Designing a minibinder against membrane-bound FAD-containing D-sorbitol dehydrogenase

The surface covered by this binder is a stretch of helices and adjoining loops, where aliphatic and aromatic side chains lie among charged ones. It belongs to membrane-bound FAD-containing D-sorbitol dehydrogenase from Flavobacteriaceae, and the sequence shown may be just one domain. A 64-residue minibinder lies across it with two helices. All structures and binding outcomes here are computed predictions, not measurements.

Target sequence: METYQENLNVFLDLSVVLTDFSSYELQGTGQLEAYYSTIIDVIGESNMVEVLDAFTLAKTNANGNETELEKQIRIQLLSNDKLGPITRNIIKMWFIGNWYQLPNIWRETYGAYEKDETFVVSAIAYTEGLLWPTIGSHPPGAKAPGYATWIDAPQISKV

Starting binder: DAEEELMILFRQALEEIAEELVELVEEGEMSFEEAKEYFKEGAEALIELYRKRKRKIKEEEDDD

Computed backbone of the complex, before any changes:
């Protein structure tokens, strides 16, 4: 109980930094526990603890400096061979509501969990991901024959 | 079906945008705040394309 709540709070704090949304906004999605449980299912508790410990180290090294914290997140998490792919997936999960299967090389190196597959975390995660409040979305409907050409994805502008 | 395929393509495009932005953050070229804003812009454009294509699919489904 206490360890779960403590780790959940650390995961929330990490998520604030990774997404640039407030704790209030993230908790307002109602997905915090669902995402935490999903990560445990797809990578195991031991690996999740490694992620949270790396974030705690990043905070310690940053010593309250916000710019240094982002630098430490890059060093301790994003650039780490094991923890980076997990962290990227956490970001994608918050914004999109999906878990994406970890790269084959990661799975070969660190262990393949059976539940580590690409999936929508839940119907609520689909509708309550951080992007979706702007959609006014309609769920997928009936079948149609169609000339389906997805021509262009938006380009990320250069800075 | 066509709507299911459209949703799959839409989600893949979102993931590709997110992956590119996270790479820029990792490399130090972008902050998390900047990545959030660019992601919102790219996703809004994708949502508009998705809605346009979904409406066209719905119109085609209404003939029997």
């Amino acid at each position: 109980m206490e360890t779960y709540q403590e780790n959940l709070n650390v995961f929330l704090d990490l998520s604030v930094v990774l997404t640039d949304f407030s704790s209030y906004e993230l908790q307002g999605t109602g997905q915090l526990e669902a995402y935490y449980s999903t990560i445990i299912d797809v990578i195991g508790e031991s690996n999740m603890v490694e992620v949270l410990d790396a974030f705690t180290l990043a905070k310690t090294n940053a010593n309250g400096n916000e710019t240094e914290l982002e630098k430490q997140i890059r060093i301790q998490l994003l650039s780490n061979d094991k923890l980076g792919p997990i962290t990227r997936n956490i970001i994608k999960m918050w914004f999109i509501g999906n878990w994406y299967q970890l790269p084959n090389i990661w799975r070969e190196t660190y262990g393949a969990y059976e539940k580590d597959e690409t999936f929508v975390v839940s119907a609520i995660a689909y509708t309550e991901g951080l992007l979706w409040p702007t959609i006014g979305s309609h769920p997928p409907g009936a079948k149609a024959p169609g000339y389906a050409t997805w021509i262009d994805a938006p380009q990320i502008s250069k800075v | 079906d066509a709507e299911e395929e459209l949703m799959i393509l839409f989600r893949q495009a979102l993931e590709e945008i997110a992956e590119e932005l996270v790479e820029l953050v990792e490399e130090g070229e972008m902050s998390f705040e900047e990545a959030k804003e660019y992601f919102k812009e790219g996703a809004e454009a994708l949502i508009e394309l998705y809605r346009k294509r979904k409406r066209k699919i719905k119109e085609e489904e209404d003939d029997d």

Each step mutates the incumbent, the best design so far, and is compared with it. Mutations are always in the binder.

1. What does Glu33→Ala do in helix 2? Predicted affinity increases, and the mutant becomes the incumbent. Glu33 sits close to the target's Asp20, whereas alanine only grazes it, and the pose shifts. Removing one of these neighbouring negative charges probably relieves repulsion.

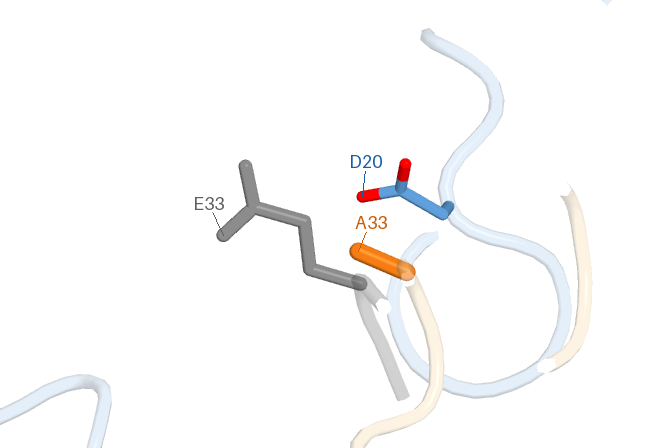
Glu33→Ala beside Asp20, with the old side chain gray, the new one orange and target residues blue. These views use one predicted model apiece and draw its polar contacts as dashes; a bond that most other predictions lack is treated as absent in the text.

2. How do Val22→Tyr in helix 1 and Glu44→Met in helix 2 fare? The modelled interface deteriorates sharply, so the incumbent stays. Val22 rests against the target's Arg88 and Ile91, and Glu44 against its Ile135, but the mutant cannot be placed reliably. Tyrosine may be too bulky here, though neither mutation is tested alone.

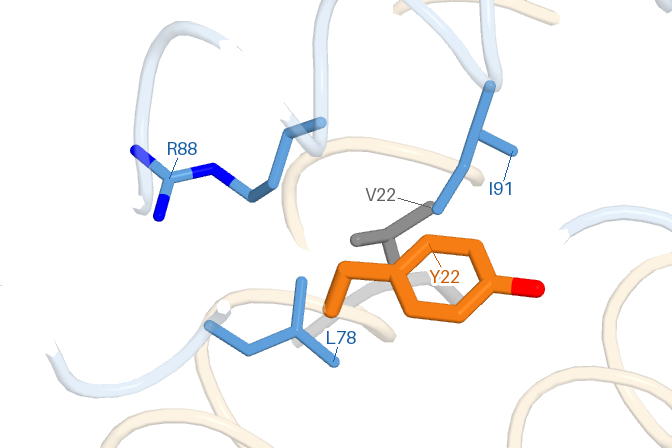
Val22→Tyr with target residues Leu78, Arg88 and Ile91.

3. What follows from Glu19→Asp in helix 1 with Lys40→Ala in helix 2? This is a better predicted binder, and both mutations carry forward. In a shifted pose, Asp19 keeps the salt bridge to the target's Lys92 and adds a salt bridge and backbone hydrogen bond to Arg88. Ala40 keeps the target's Thr134 but releases Ile135. The shorter acid seems to suit this basic patch, although other contacts also form and the credit cannot be divided.

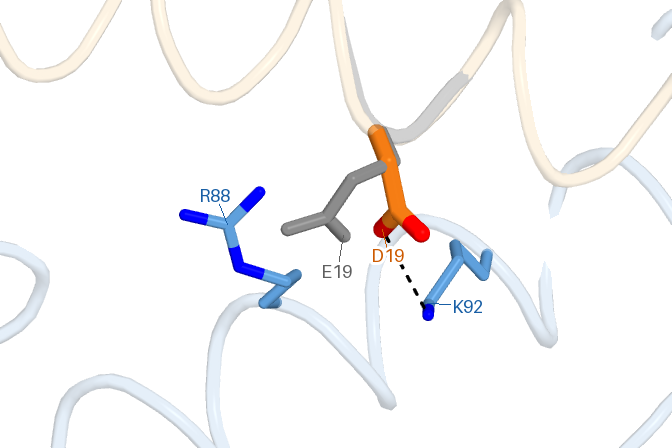
Glu19→Asp near the target's Arg88 and Lys92, with the old binder laid onto the new pose.

4. What about Val22→Ile in helix 1 and Ile47→Phe in helix 2? The modelled interface improves, giving a new incumbent. The pose moves, with Ile22 keeping valine's partners. Where Ile47 meets only the target's Trp132, Phe47 also reaches Ile135, Ser137 and Pro140. A broad ring plausibly covers this largely nonpolar patch well, but either mutation could be responsible.

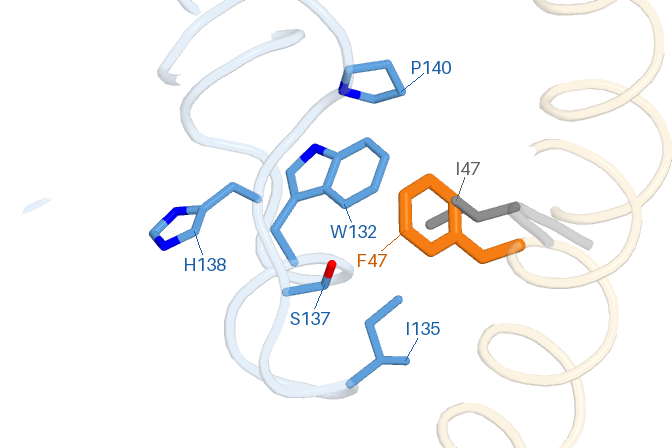
Ile47→Phe among the target's Trp132, Ile135, Ser137 and Pro140.

5. How does helix 2 take Phe32→Arg and Phe39→Met? Predicted affinity decreases steeply, and both are dropped. Arg32 gains a salt bridge to the target's Glu70 but gives up its Leu18, Ile73 and Leu78. Met39 holds the target's Phe95 and loses Leu131. The new charge pair apparently cannot repay the lost hydrophobic packing.

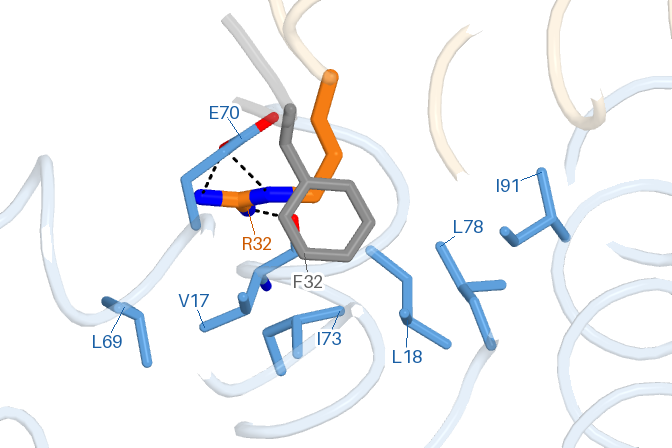
Phe32→Arg with the target's Val17, Leu18, Glu70, Ile73 and Leu78.

6. What happens with Ser31→Glu in the loop, plus Lys36→His and Phe47→Asn in helix 2? The result is a far poorer predicted binder, and it is discarded. No dependable pose emerges, so any explanation is tentative. The mutations remove Lys36's salt bridge to the target's Asp20, take away Phe47's ring and may bring an acid near the target's Glu70.

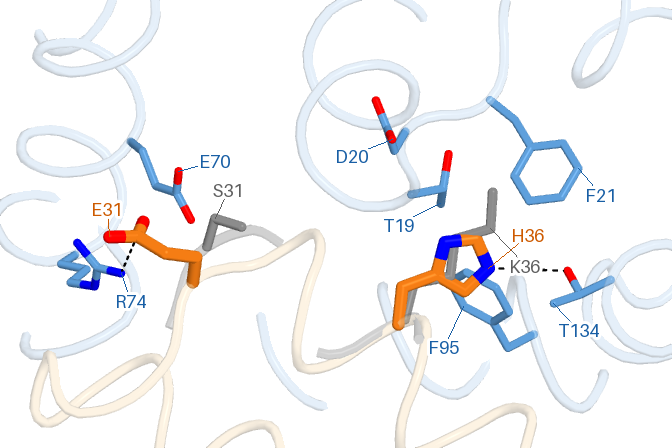
Lys36→His and Ser31→Glu with the target's Asp20, Phe21, Glu70 and Arg74.

7. And Phe47→Leu alone? Predicted affinity is essentially unchanged, so phenylalanine stays. Of the ring's target partners, leucine keeps only Pro140. New packing elsewhere, including the binder's Phe39 against the target's Ile96, may compensate, and the ring appears dispensable.

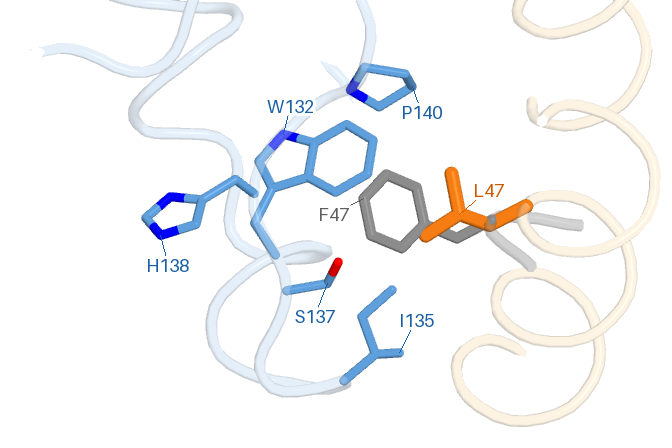
Phe47→Leu near the target's Trp132, Ile135 and Pro140.

8. What comes of Ile22→Val in helix 1 with Ala43→Ile and Lys54→Ile in helix 2? The modelled interface deteriorates greatly, and the incumbent stands. Val22 keeps the same partners, Ile43 presses on the target's Leu131 and Ile135, and Ile54 finds no lasting contact. The pose shifts and the binder's Asp19 loses the target's Arg88. Since earlier incumbents carry Val22, extra bulk at position 43 is a plausible but unproven cause.

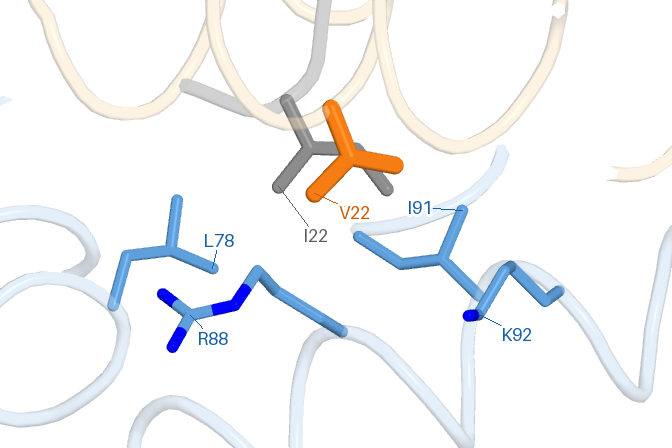
Ile22→Val with the target's Leu78, Arg88, Ile91 and Lys92.

9. What is the effect of Phe32→Tyr in helix 2? Predicted affinity decreases markedly, so it is not kept. Tyrosine loses the target's Val17 and Ile73 and the backbone hydrogen bond to Glu70. The pose shifts, also separating the binder's Val25 from the target's Arg74. This mostly hydrophobic pocket seems unable to accommodate an added hydroxyl.

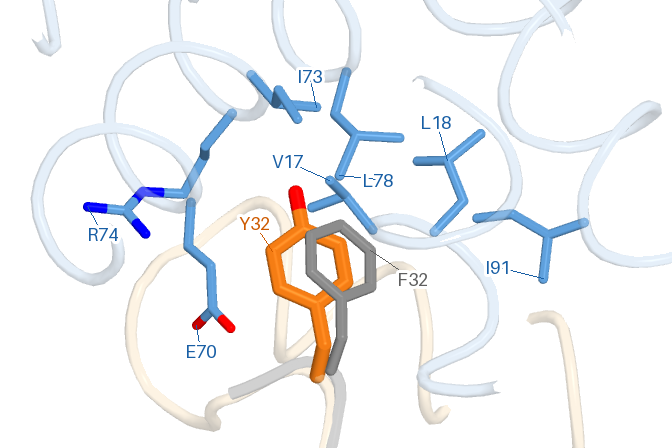
Phe32→Tyr among the target's Val17, Leu18, Glu70, Ile73 and Leu78.

10. How does Phe32→Met compare? It makes a much poorer predicted binder, and Phe32 remains. Methionine keeps the backbone bond to the target's Glu70 but packs only against its Leu18. As the pose moves, the binder's Lys36 loses its salt bridge to the target's Asp20. Being nonpolar is seemingly insufficient here, and the ring's shape probably matters too.

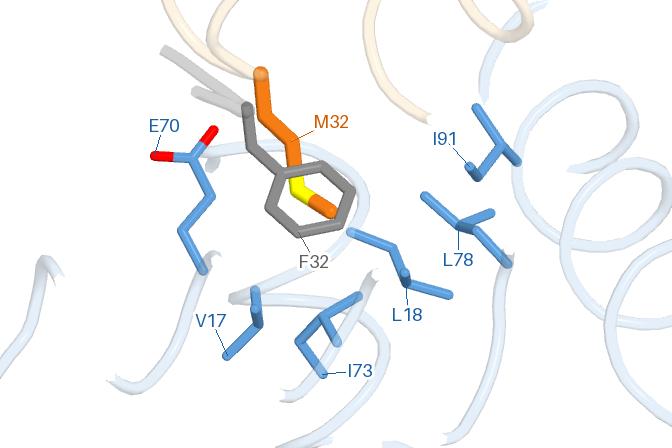
Phe32→Met among the target's Val17, Leu18, Ile73 and Leu78.

11. What do Ile22→Trp and Val25→Asp do in helix 1? Predicted affinity decreases heavily, and neither is retained. No trustworthy pose is found. Tryptophan may crowd the target's Arg88 and Ile91, as suspected for tyrosine, while aspartate adds a charge where Val25's backbone bonds to the target's Arg74. Their effects cannot be separated.

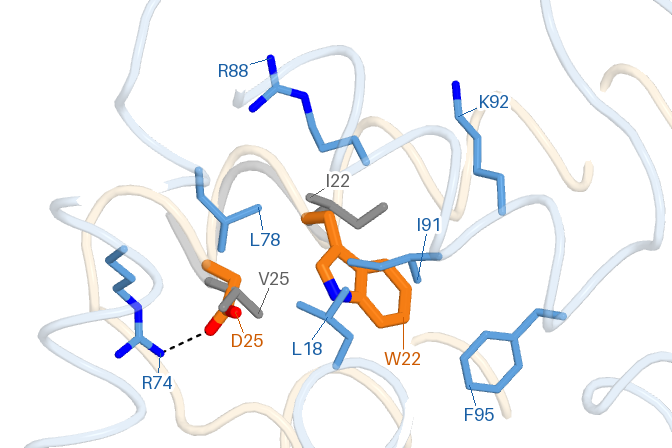
Ile22→Trp and Val25→Asp near the target's Arg74, Arg88 and Ile91.

12. What about Asp19→Asn and Glu26→Gln, both in helix 1? The modelled interface holds about level, leaving the incumbent in place. Their salt bridges disappear, but Asn19 hydrogen-bonds to the target's Lys92 and Gln26 to its Arg88. Neutral polar groups appear to be adequate partners for this basic patch.

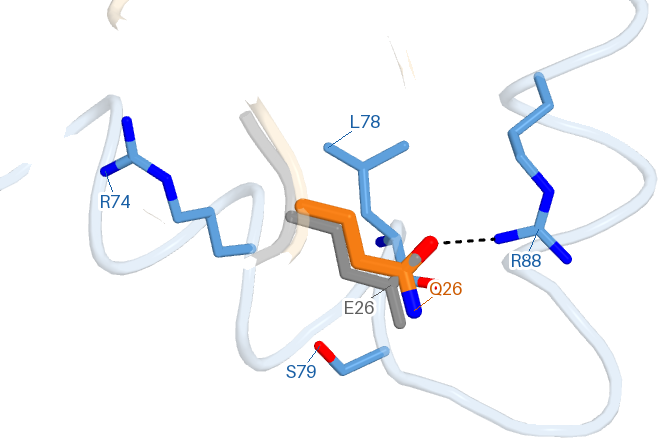
Glu26→Gln with the target's Leu78, Ser79 and Arg88.

13. Where do Met7→Phe and Ala18→Leu in helix 1, with Glu44→Lys in helix 2, lead? Predicted affinity increases, and all three enter the incumbent. Met7 meets only the target's Pro140, while Phe7 adds Tyr126, Pro145, Gly146 and Trp150. The binder's Leu18 extends from the target's Lys92 to Phe95 and Ile96, and Lys44 still lies against the target's Ile135. The pose shifts, bringing the binder's Ile8 onto the target's Asp152 and Pro154, though Arg11 loses its earlier hydrogen bonds. Broader hydrophobic coverage is a likely explanation, but no mutation is isolated.

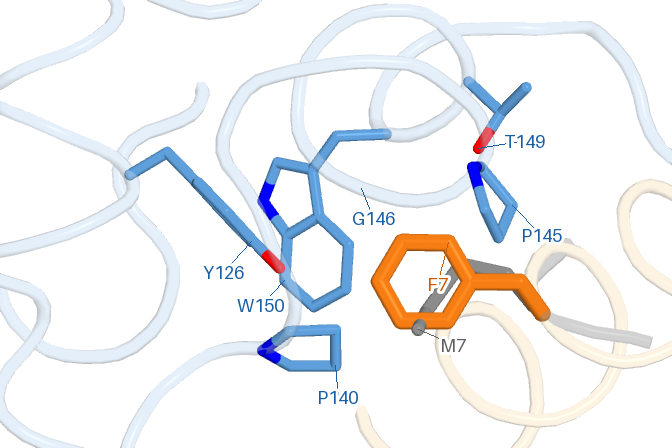
Met7→Phe by the target's Tyr126, Pro140, Pro145 and Trp150, with the old binder laid onto the new pose.

14. How do Glu15→Lys and Glu26→Lys in helix 1 fare? Predicted affinity hardly moves, and neither is adopted. Lys15 loses a hydrogen bond to the target's Tyr100 and approaches its Lys92, while Lys26 trades the Arg88 salt bridge for a like-charge neighbour. The binder's Arg11 regains hydrogen bonds to the target's Ile96 and Asn98, perhaps offsetting this.

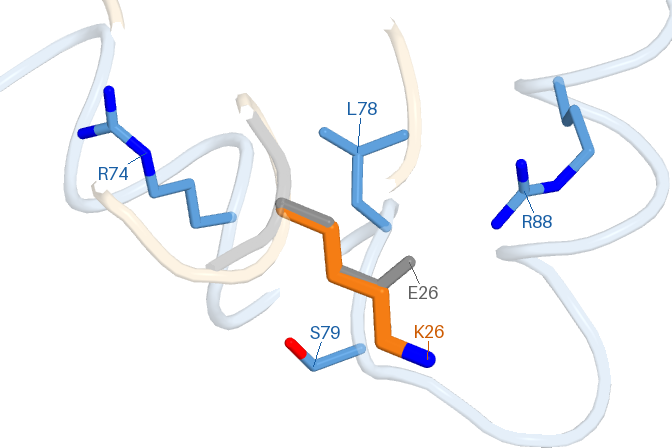
Glu26→Lys near the target's Leu78, Ser79 and Arg88.

15. And Glu26→Lys by itself? It is a comparable predicted binder, so Glu26 stays. Lysine still rests on the target's Leu78 but loses Ser79 and Arg88. The binder's Glu23 now forms a salt bridge with Arg88, suggesting that a nearby acid can stand in.

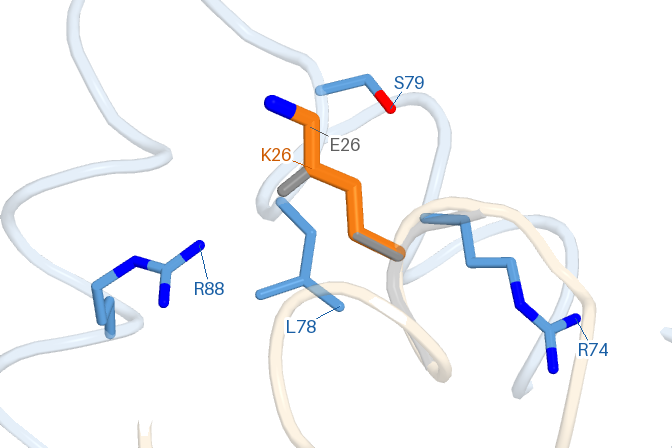
Glu26→Lys alone, with the target's Arg74, Leu78, Ser79 and Arg88.

16. What results from Ile8→Lys and Glu15→Lys in helix 1? The modelled interface is about as good as before, and the incumbent continues. Lys8 exchanges the target's Asp152 and Pro154 for Thr149, and Lys15 still leans on its Tyr100. Long, flexible side chains may simply find alternative resting places here.

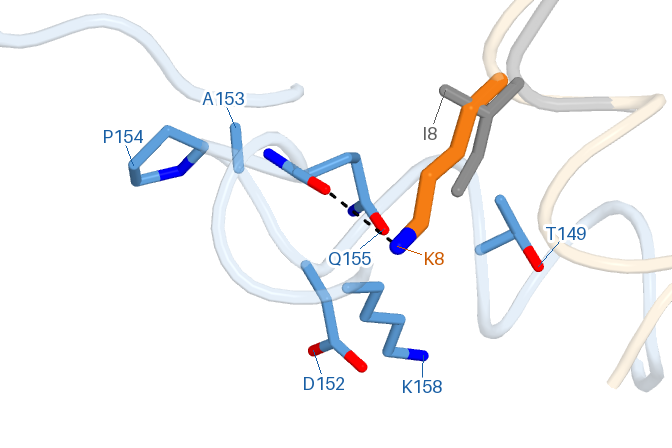
Ile8→Lys with the target's Thr149, Asp152 and Pro154.

17. What does Glu15→Lys do alone? Predicted affinity stays much the same, and Glu15 is retained. Lysine packs against the target's Tyr100 without the hydrogen bond, and lies near its Lys92. The bond appears to contribute little, though the contacts leave the tolerance of like charges unexplained.

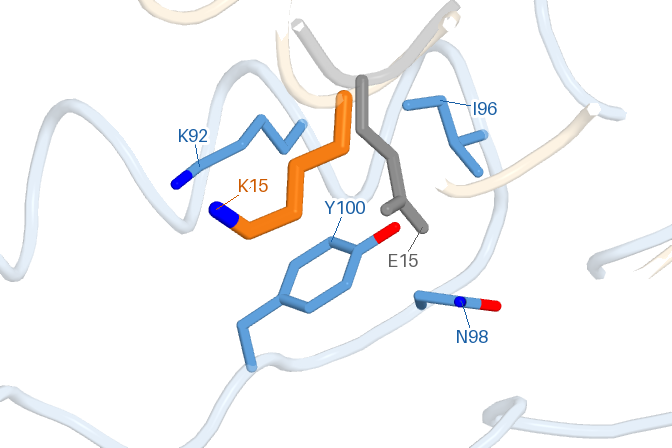
Glu15→Lys near the target's Lys92 and Tyr100.

18. How about Ile22→Val in helix 1 with Lys36→Asn and Phe39→Tyr in helix 2? This is a poorer predicted binder and is set aside. Val22 and Tyr39 keep their predecessors' partners. Asn36 hydrogen-bonds to the target's Thr19 backbone but loses the Asp20 salt bridge and Phe21 packing, while the binder's Phe32 slips off the target's Leu78. Losing lysine's reach and charge could be the cause, as could a hydroxyl in a nonpolar site.

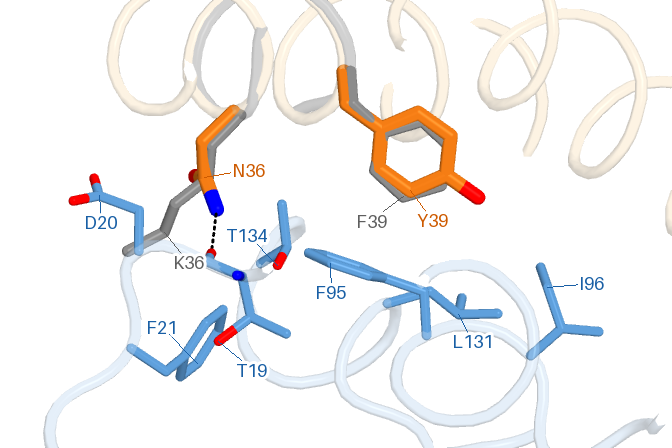
Lys36→Asn and Phe39→Tyr with the target's Thr19, Asp20, Phe21, Phe95 and Leu131.

19. What does Ile8→Lys do on its own? The modelled interface neither improves nor deteriorates appreciably, so Ile8 stays. Lysine keeps the target's Asp152 and Pro154 and adds Thr149 and Ala153. Its hydrocarbon stem probably substitutes for isoleucine, and the extra contacts bring no predicted benefit.

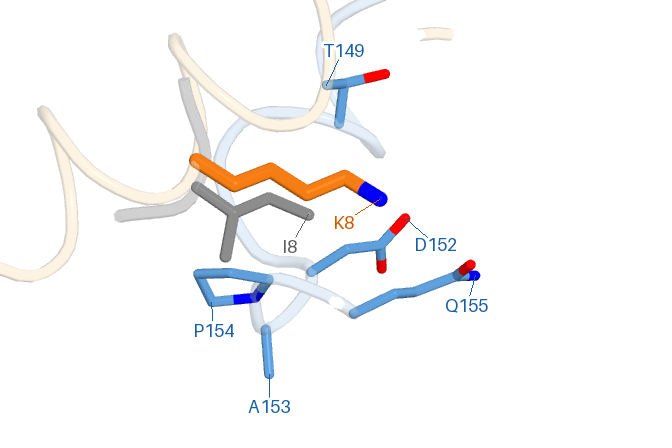
Ile8→Lys along the target's Thr149, Asp152, Ala153 and Pro154.

The overall best is the design from step 13, a far better predicted binder than the start, with a confidently modelled interface. It carries Met7→Phe, Ala18→Leu, Glu19→Asp, Val22→Ile, Glu33→Ala, Lys40→Ala, Glu44→Lys and Ile47→Phe.

Final binder: DAEEELFILFRQALEEILDELIELVEEGEMSFAEAKEYFAEGAKALFELYRKRKRKIKEEEDDD

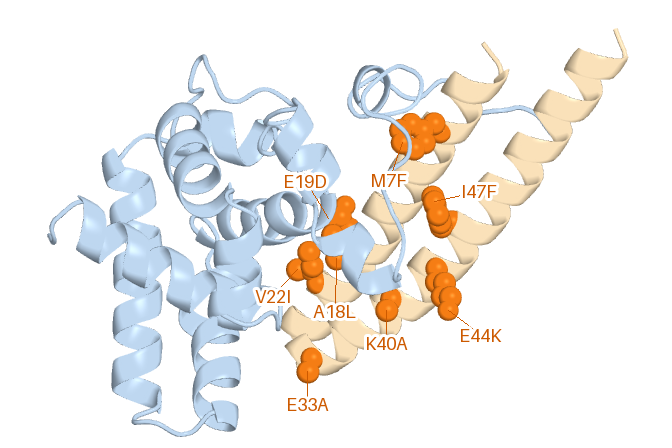
The final complex, with the target pale blue, the binder pale orange and side chains that differ from the start as orange spheres.

So what does this target want? The predictions most clearly favor phenylalanine at binder position 32, in the pocket of the target's Val17, Leu18, Ile73 and Leu78. On evidence from combined mutations, they also favor an aromatic ring at binder position 7, leucine at 18, a compact branched side chain at 22, lysine at 36 facing the target's Asp20, and phenylalanine at 39. Position 47 accepts phenylalanine or leucine, position 19 an acid or amide, and positions 8, 15 and 26 tolerate lysine.

The predictions argue against an acid at binder position 33 and against tyrosine or methionine at 32. Less certainly, they disfavor arginine at 32, large aromatics at 22 and added bulk at 43.